The target is a flagellar FlbD family protein from Exiguobacterium, possibly a single domain of it. Its binding site combines the edge of a strand with neighbouring helices and loops, and the binder is a nanobody of 121 residues.

Target sequence: MITLTTLRETPLVLNAILIEAVRSTPDTTIQLVGGQTYVVKETLEEVKDATIDFYRQVGLTGLNSARRLEDGRRKEEE

Starting nanobody: QVQLVESGGGLVQAGGSLRLSCAASGRLDNELFMGWFRQAPGKEREFVAVVFILAGRPDYAHSVKGRFTISRDNAKNTVYLQMNSLKPEDTAVYYCAVELDDEDGELIMYWGQGTQVTVSS

Co-folded model of the target and the binder:
């Protein structure tokens, strides 16, 4: 999961695997698989960086469990 | 600019196995992951399995964990989905996907045309 910020300054939590497109025109727009669209305050580069960081964390879940459990999840729940 | 070609779908009895292949070609310099999604009639497209390119570690939807195995041949830019212990609820069009940082600096997922998997009871 990655946490972003809506234009109304509220948190938005997304499953990064479901991100189909991230574009800037000029607001950063995120399209999910299934058609949902969100506009966020983060820049295109900030969203990409958060997504890449998430992919690295998921890739290390079997090797480094301490980070994943800060939010209470177990490996088997992925 | 990116092309994905799926193969290996078909009709199989419940409890059977199929192996899907997806060959990727074109400009793949900045791949983030390759994976499989599926869409059953009247339902939304759902995640099945993924391999993250940088980490090489797979991840799976809960409904397929233990039955499906994703793997990748880096030399061929091909991802495979081994589907064992198939159930009728696995019936769907299976889509290969790759997500990459494209030429315009945007994050974009590219899709194959899909391959039909039908599991009869």
């Amino acid at each position: 999961m990655i946490t972003l910020t809506t234009l109304r300054e509220t948190p938005l939590v997304l499953n990064a695997i479901l991100i189909e497109a991230v574009r800037s025109t000029p607001d950063t727009t995120i399209q999910l698989v299934g058609g949902q669209t969100y506009v966020v305050k983060e820049t295109l580069e900030e969203v990409k960086d958060a997504t890449i960081d998430f992919y690295r964390q998921v890739g290390l879940t079997g090797l480094n469990s301490a980070r994943r459990l800060e939010d209470g999840r177990r490996k088997e729940e992925e | 600019q990116v092309q994905l070609v799926e193969s290996g779908g078909g009709l199989v009895q419940a409890g059977g196995s199929l192996r899907l292949s997806c060959a990727a070609s074109g400009r793949l310099d900045n791949e983030l992951f390759m994976g499989w999604f599926r869409q059953a009639p009247g339902k939304e497209r759902e995640f099945v399995a993924v391999v993250f390119i940088l980490a090489g570690r797979p991840d799976y939807a809960h409904s397929v964990k233990g039955r499906f195995t994703i793997s990748r041949d880096n030399a061929k830019n091909t991802v495979y989905l081994q589907m064992n212990s198939l159930k009728p609820e696995d019936t769907a069009v299976y889509y290969c996907a790759v997500e990459l940082d494209d030429e315009d600096g945007e994050l974009i997922m590219y899709w194959g045309q899909g391959t039909q998997v039908t599991v009869s009871s």

Residues are numbered sequentially along each chain, without an antibody numbering scheme. The nanobody's CDR3 loop runs along the target strand from Glu20 to Arg23, CDR1 and CDR2 meet the helix bearing target Ile52 and Tyr55, and framework residues cover target Ile17 and Val33. All structures and changes in binding here come from computation rather than measurement.

## Step 1: Position 52

With p.Phe52His, binding to the target drops, per the model. In CDR2, Phe52 lies against target Ile17, Tyr55 and Val58, a largely hydrophobic patch. Histidine is smaller and more polar, so it probably suits this surface less well. The variant has no reliable pose in which to check that, and Phe52 stays.

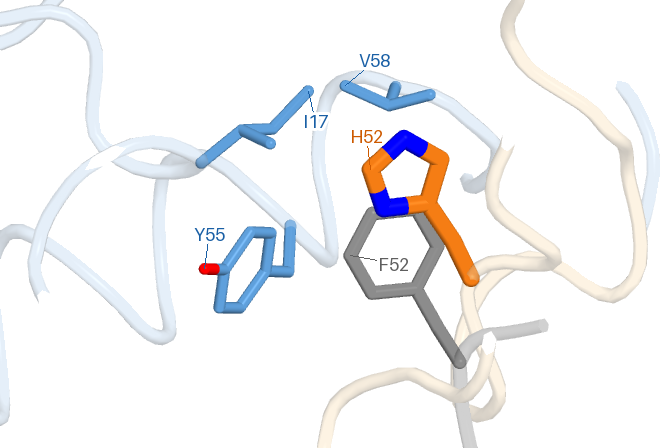
Close-up of p.Phe52His near target Ile17, Tyr55 and Val58, with the old side chain gray, the new one orange and target residues blue. The close-ups each come from a single predicted structure, whose polar contacts are dashed; the text goes by what most predictions agree on, which may be fewer bonds.

## Step 2: Positions 52 and 57

The variant p.Phe52His/p.Arg57Tyr has lower predicted affinity than the best design so far. Arg57, also in CDR2, hydrogen-bonds to the backbone of target Val58 and rests on target Gly59. No dependable pose emerges. Tyrosine evidently fails to rescue the histidine swap, but its own effect cannot be separated out.

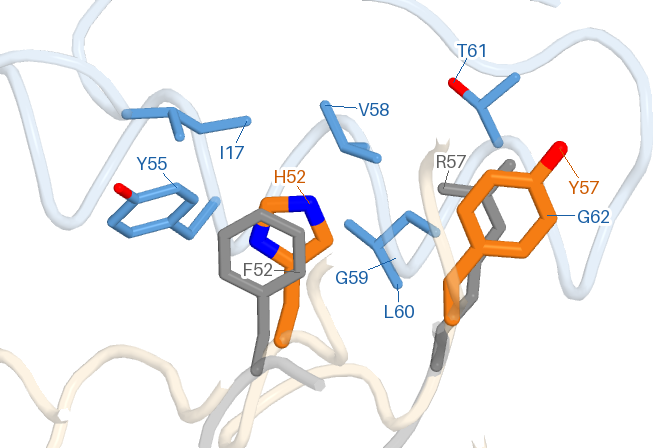
The p.Phe52His/p.Arg57Tyr swaps beside target Ile17, Tyr55, Val58 and Gly59.

## Step 3: Position 107

Per the model, binding after p.Leu107Asn moves sharply downward. Leu107 in CDR3 forms a backbone hydrogen bond with target Val22 and nestles its side chain against target Val22, Lys48 and Thr51. The model cannot place the variant with confidence. A polar amide is probably a poor substitute for leucine among these carbon-rich side chains.

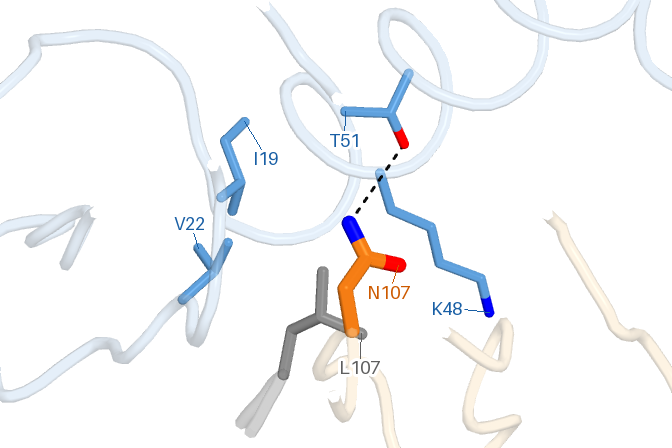
The p.Leu107Asn swap among target Ile19, Val22, Lys48 and Thr51.

## Step 4: Position 31

With p.Glu31Ile, predicted binding holds about steady. Neither glutamate nor isoleucine at this CDR1 position keeps a lasting contact with the target, which may be why exchanging a charge for a hydrophobic group matters so little. The swap is not kept.

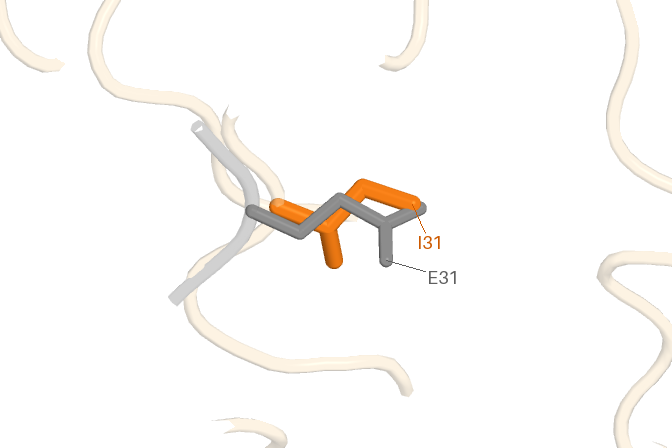
The p.Glu31Ile swap, with no target residue close enough to be drawn.

## Step 5: Position 57

The variant p.Arg57Trp lowers predicted affinity relative to the best design so far. Tryptophan gives up arginine's hold on target Val58 and Gly59 and lies against target Gly62 and Ala66 instead. The nanobody's Asp59 also leaves target Val58. The ring finds new surface, but apparently too little to repay what is lost.

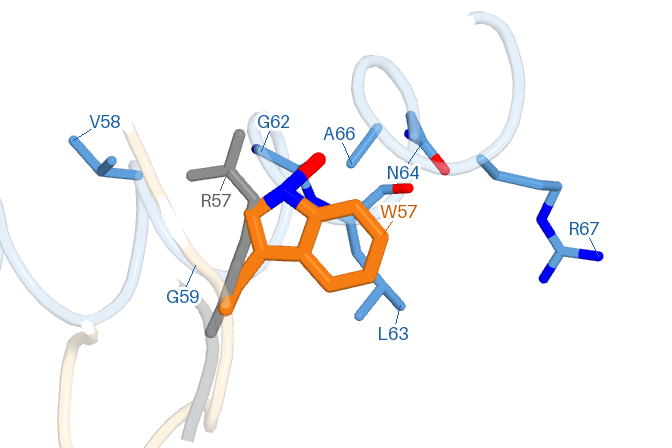
The p.Arg57Trp swap near target Val58, Gly59, Gly62 and Ala66.

## Step 6: Position 107

After p.Leu107Phe, modelled binding falls steeply, and no trustworthy pose remains. Phenylalanine is hydrophobic like leucine, but its ring is larger and rigid. The space between target Val22, Lys48 and Thr51 may therefore select for shape as well as hydrophobicity.

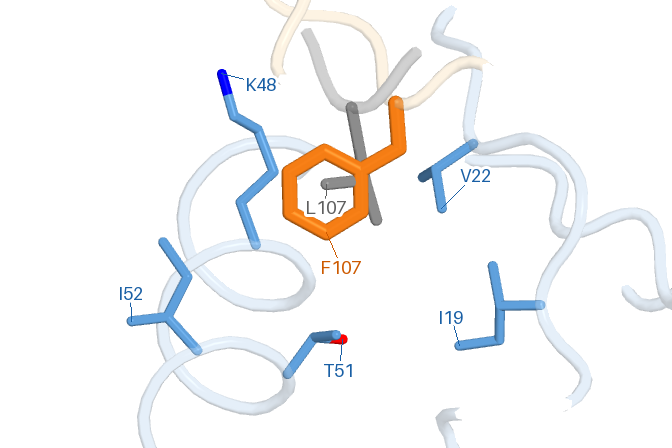
The p.Leu107Phe swap among target Ile19, Val22, Lys48, Thr51 and Ile52.

## Step 7: Position 105

With p.Gly105Trp, binding drops in the model. Gly105 in CDR3 hydrogen-bonds through its backbone to target Lys48. Glycine permits close approach and backbone angles that other residues resist, and tryptophan could spoil either, though the variant's placement is too uncertain to tell.

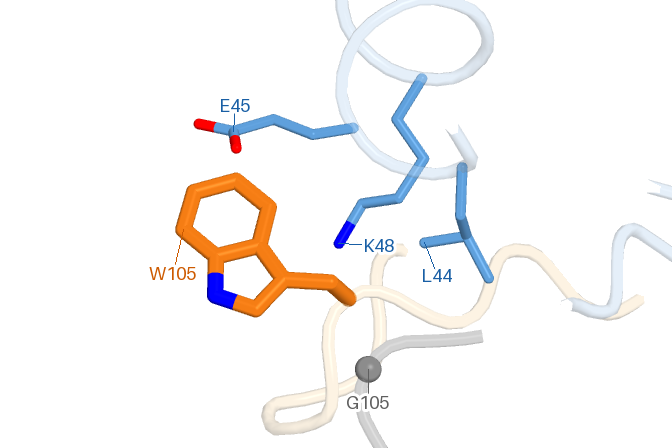
The p.Gly105Trp swap near target Leu44, Glu45 and Lys48.

## Step 8: Position 32

The variant p.Leu32Arg raises predicted affinity and becomes the best design so far. Leu32 in CDR1 touches target Ile52 and Tyr55. Arginine keeps those contacts, reaches target Lys48 and adds a hydrogen bond to target Thr51. Elsewhere, the nanobody's Glu106 bonds to the backbone of target Ser24, while its Leu107 and Ile108 slip off target Thr51 and Ala21. The added reach and hydrogen bonds seem to outweigh both these losses and the placing of a positive charge beside target Lys48.

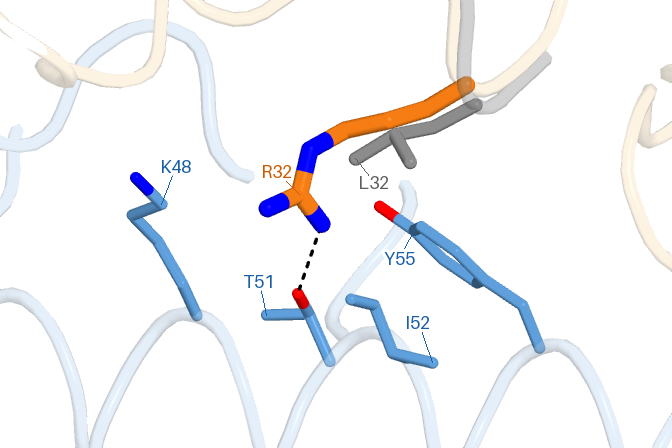
The p.Leu32Arg swap against target Lys48, Thr51, Ile52 and Tyr55.

## Step 9: Positions 33 and 59

Per the model, binding after p.Phe33Trp/p.Asp59Asn moves far downward. Phe33 in CDR1 sits against target Tyr55, whereas Asp59 in CDR2 only grazes target Ile17. A larger ring could crowd the tyrosine, but with paired swaps and no credible pose, neither can be singled out.

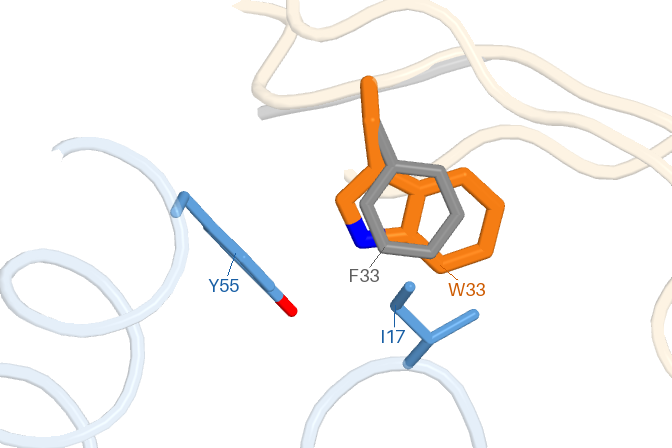
The p.Phe33Trp swap near target Ile17 and Tyr55, with the variant laid onto the earlier design's pose.

## Step 10: Position 54

With p.Leu54Glu, predicted binding is essentially unchanged. Leu54 in CDR2 touches target Ile52, while glutamate finds no stable partner. The nanobody's Arg32 also loses target Ile52 but escapes the like charge of target Lys48. These changes may be minor or may cancel, and leucine is retained.

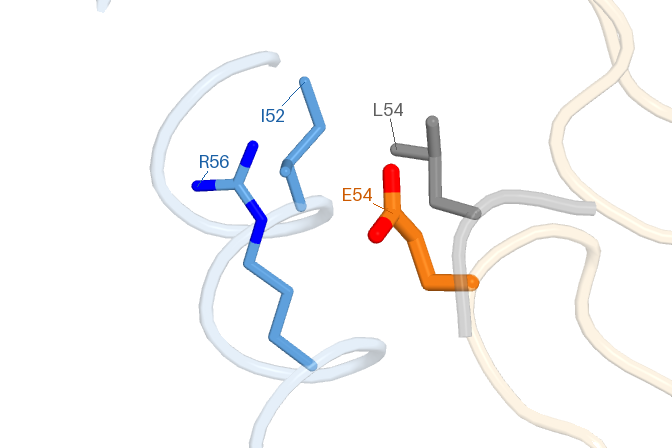
The p.Leu54Glu swap near target Ile52 and Arg56.

## Step 11: Positions 32 and 107

The variant p.Arg32Lys/p.Leu107Phe has much lower predicted affinity than the best design so far and no convincing pose. Lysine keeps the charge but lacks the branched tip with which arginine bonds to target Thr51. Phe107 alone caused a similarly large fall in step 6, so little can be concluded about lysine.

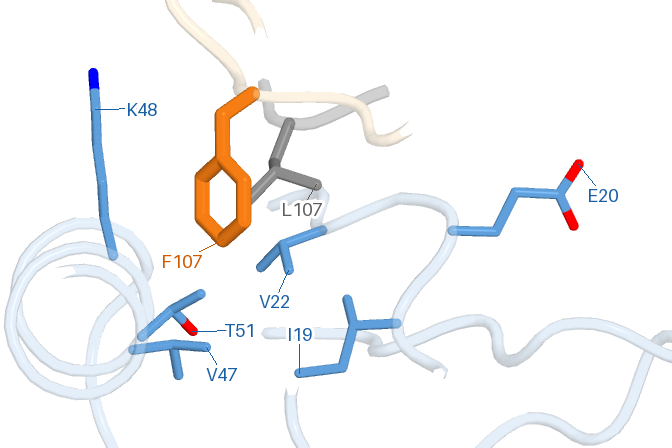
The p.Leu107Phe swap near target Ile19, Val22, Lys48 and Thr51.

## Step 12: Position 99

Modelled binding after p.Glu99Gln moves strongly upward, and the swap joins Arg32 in the best design so far. Glu99 in CDR3 hydrogen-bonds to target Tyr55. Glutamine preserves that bond and adds others to the backbone of target Ala16 and Ile19. Its amide can donate hydrogen bonds to backbone carbonyls, which a charged carboxylate cannot, and it is cheaper to bury. Both properties probably contribute.

The nanobody's Val50 now meets target Ile17, and its Ile108 regains target Ala21. Its Arg32 withdraws from target Lys48 and Thr51.

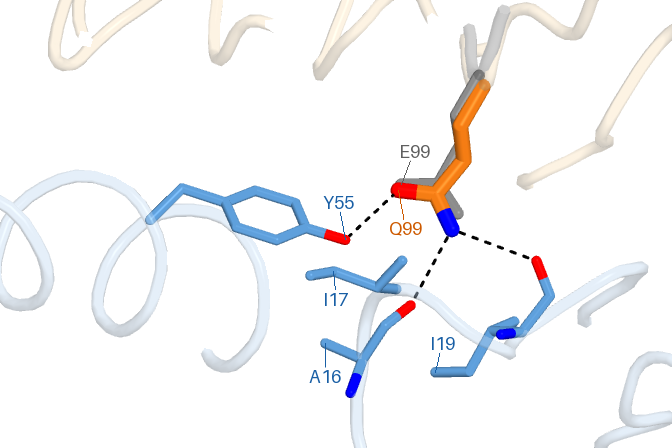
The p.Glu99Gln swap among target Ala16, Ile17, Ile19 and Tyr55.

## Step 13: Position 107

With p.Leu107Ile, binding holds roughly level, per the model. Isoleucine keeps the backbone bond and packing at target Val22 and also touches target Lys48. The nanobody's Arg32 trades target Ile52 for Thr51, and its Ile108 loses target Ala21. An aliphatic side chain of the same size seems acceptable, but with no clear gain, leucine stays.

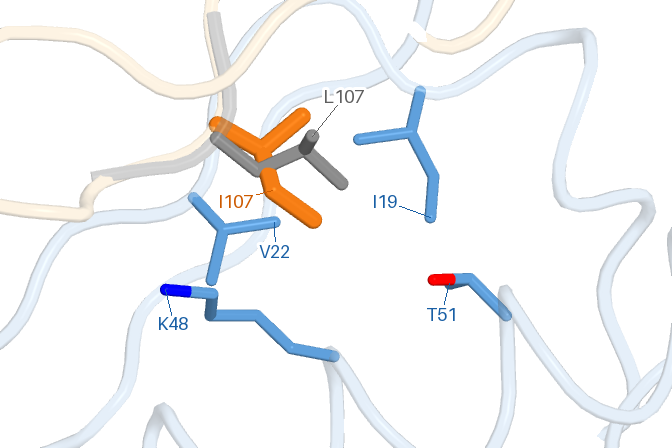
The p.Leu107Ile swap among target Ile19, Val22, Lys48 and Thr51.

## Step 14: Position 106

The variant p.Glu106Leu decreases predicted affinity. Both side chains at this CDR3 position lie against target Arg23, and the nanobody's Ala55 gains a contact with target Gly59, so the contacts alone do not explain the decline. Plausibly, a polar group is a better neighbour for the arginine's charge.

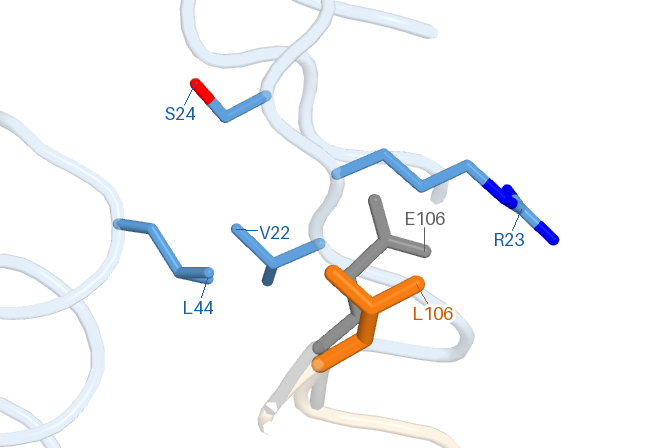
The p.Glu106Leu swap near target Val22, Arg23 and Ser24.

## Step 15: Positions 57 and 106

Per the model, binding after p.Arg57Asn/p.Glu106Gln moves neither clearly up nor down. By now the nanobody's Arg57 only brushes target Val58 and Gly59, and asparagine settles against target Gly62. Gln106 stays on target Arg23 and hydrogen-bonds to it. Polarity without charge may suffice there, although the paired swaps could offset each other. Neither is carried forward.

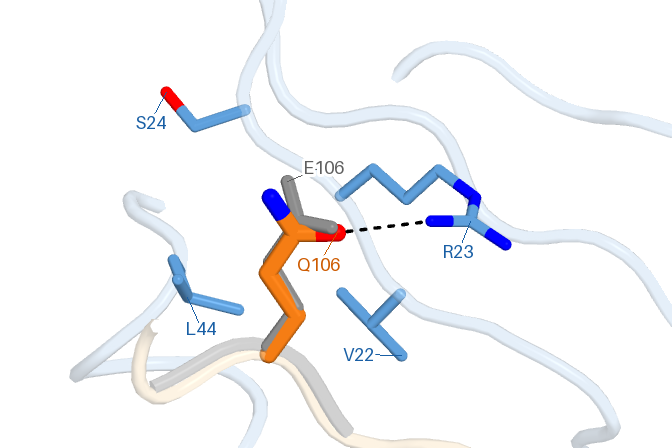
The p.Glu106Gln swap near target Val22, Arg23 and Ser24.

## Step 16: Position 107

With p.Leu107Phe, now alongside Gln99, predicted binding drops. This time the ring can be placed: it touches target Ile19, Val22, Lys48 and Thr51, and the backbone bond survives. The nanobody's Arg32 shifts from target Ile52 to Thr51 and its Asp101 meets target Lys48, but its Glu106 and Ile108 lose target Arg23 and Ala21. The ring may win its contacts by displacing neighbouring parts of CDR3.

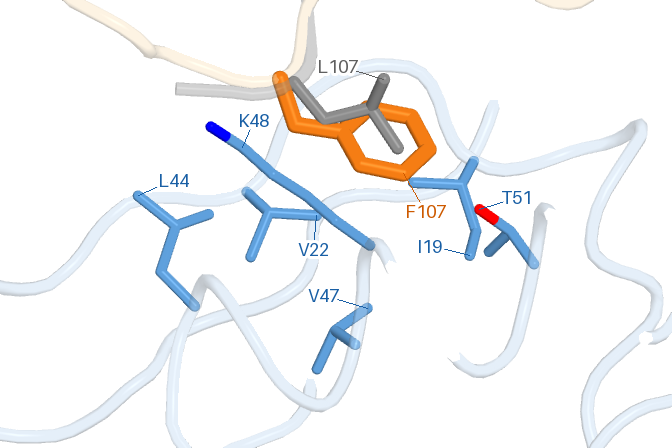
The p.Leu107Phe swap among target Ile19, Val22, Leu44, Lys48 and Thr51.

## Step 17: Positions 108 and 109

The variant p.Ile108Asn/p.Met109Lys has far lower predicted affinity than the best design so far. In CDR3, Ile108 covers target Ala21, which asparagine hardly reaches. Lys109 keeps methionine's backbone bond to target Glu20 and its packing on target Glu20 and Val33, and adds hydrogen bonds to the backbone of target Ile17 and Ile19. Lost hydrophobic cover or a partly buried charge could outweigh those bonds, but the two swaps cannot be judged separately.

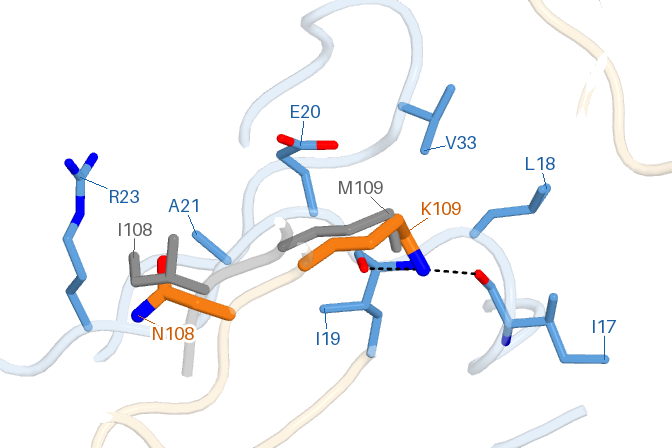
The p.Ile108Asn/p.Met109Lys swaps near target Ile17, Ile19, Glu20, Ala21 and Val33.

## Step 18: Positions 50 and 99

After p.Val50Leu/p.Gln99Pro, modelled binding moves downward. Leu50 in CDR2 touches target Ile17 as valine does. Proline rests on target Tyr55 but makes none of glutamine's hydrogen bonds. The nanobody's Phe52 and Met109 lose target Ile17 and Val33, while its Glu31 gains target Ile52 and a salt bridge to target Arg56. Given step 12, the missing amide is a likely cause, though leucine may share responsibility.

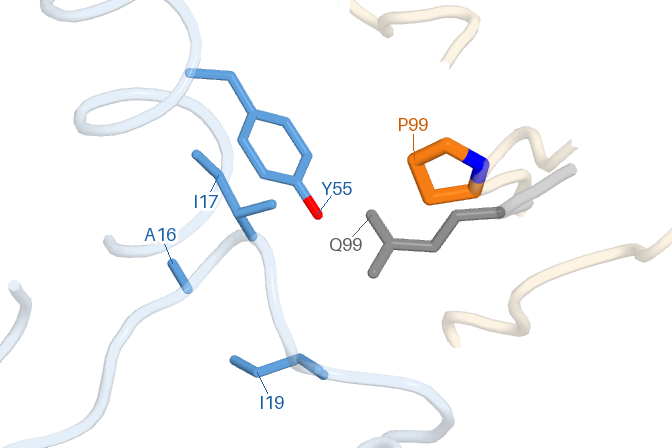
The p.Gln99Pro swap near target Ala16, Ile17, Ile19 and Tyr55.

## Step 19: Positions 32 and 55

With p.Arg32Tyr/p.Ala55Thr, predicted binding rises, and both swaps are kept. Tyr32 lies against target Ile52 and Tyr55 as arginine does, offering an uncharged ring to this hydrophobic face. Thr55 in CDR2, like alanine, only skims the target. The nanobody's Asp59, Gln99 and Leu107 gain packing on target Val58, Tyr55 and Ile19 respectively, while its Ile108 loses target Ala21. Tyrosine is closer to the action, but neither swap is tested alone.

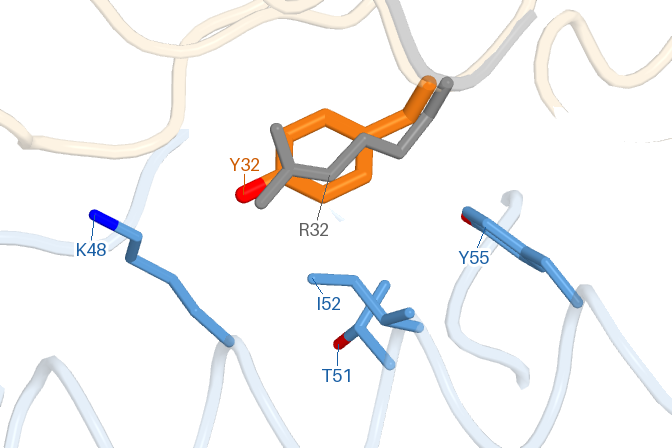
The p.Arg32Tyr swap near target Lys48, Thr51, Ile52 and Tyr55.

## What the target favors

The best design overall is p.Leu32Tyr/p.Ala55Thr/p.Glu99Gln relative to the start. Its predicted binding is far stronger, and its interface is modelled with confidence.

Final nanobody: QVQLVESGGGLVQAGGSLRLSCAASGRLDNEYFMGWFRQAPGKEREFVAVVFILTGRPDYAHSVKGRFTISRDNAKNTVYLQMNSLKPEDTAVYYCAVQLDDEDGELIMYWGQGTQVTVSS

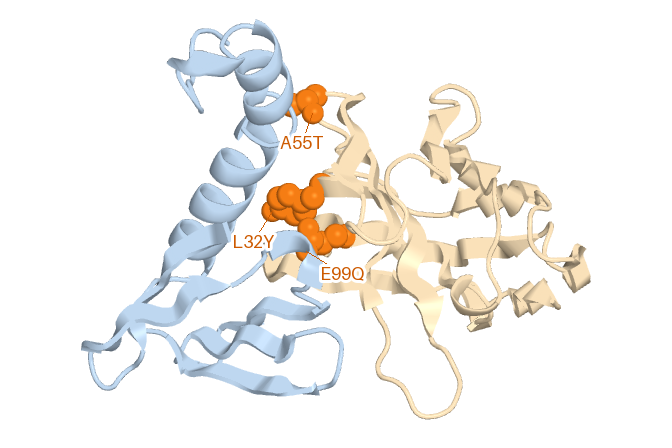
The whole final complex, with the target pale blue, the nanobody pale orange and side chains that differ from the start as orange spheres.

The predictions favor a neutral amide at nanobody position 99, bonding to target Tyr55 and the backbone of target Ala16 and Ile19. Around it they favor the aromatic Phe33 and Phe52 on the target's hydrophobic patch, and a large side chain at position 32 against target Ile52 and Tyr55. Arginine improves on leucine there, and tyrosine does better still in the company of Thr55.

Along the target strand, the favored CDR3 has glycine at 105, a polar residue at 106, leucine or isoleucine at 107, and hydrophobic residues at 108 and 109, with backbone bonds to target Glu20 and Val22. The nanobody's Asp101 pairs with target Lys48, and its unchanged framework covers target Ile17 and Val33.

The predictions disfavor histidine at nanobody position 52, tryptophan at 57 or 105, leucine at 106, asparagine or phenylalanine at 107, and asparagine and lysine together at 108 and 109. Positions 31 and 54 tolerate the swaps tried. Extra contacts alone do not improve predicted binding to this target, which appears to reward side chains that match the size and polarity of the surface they meet.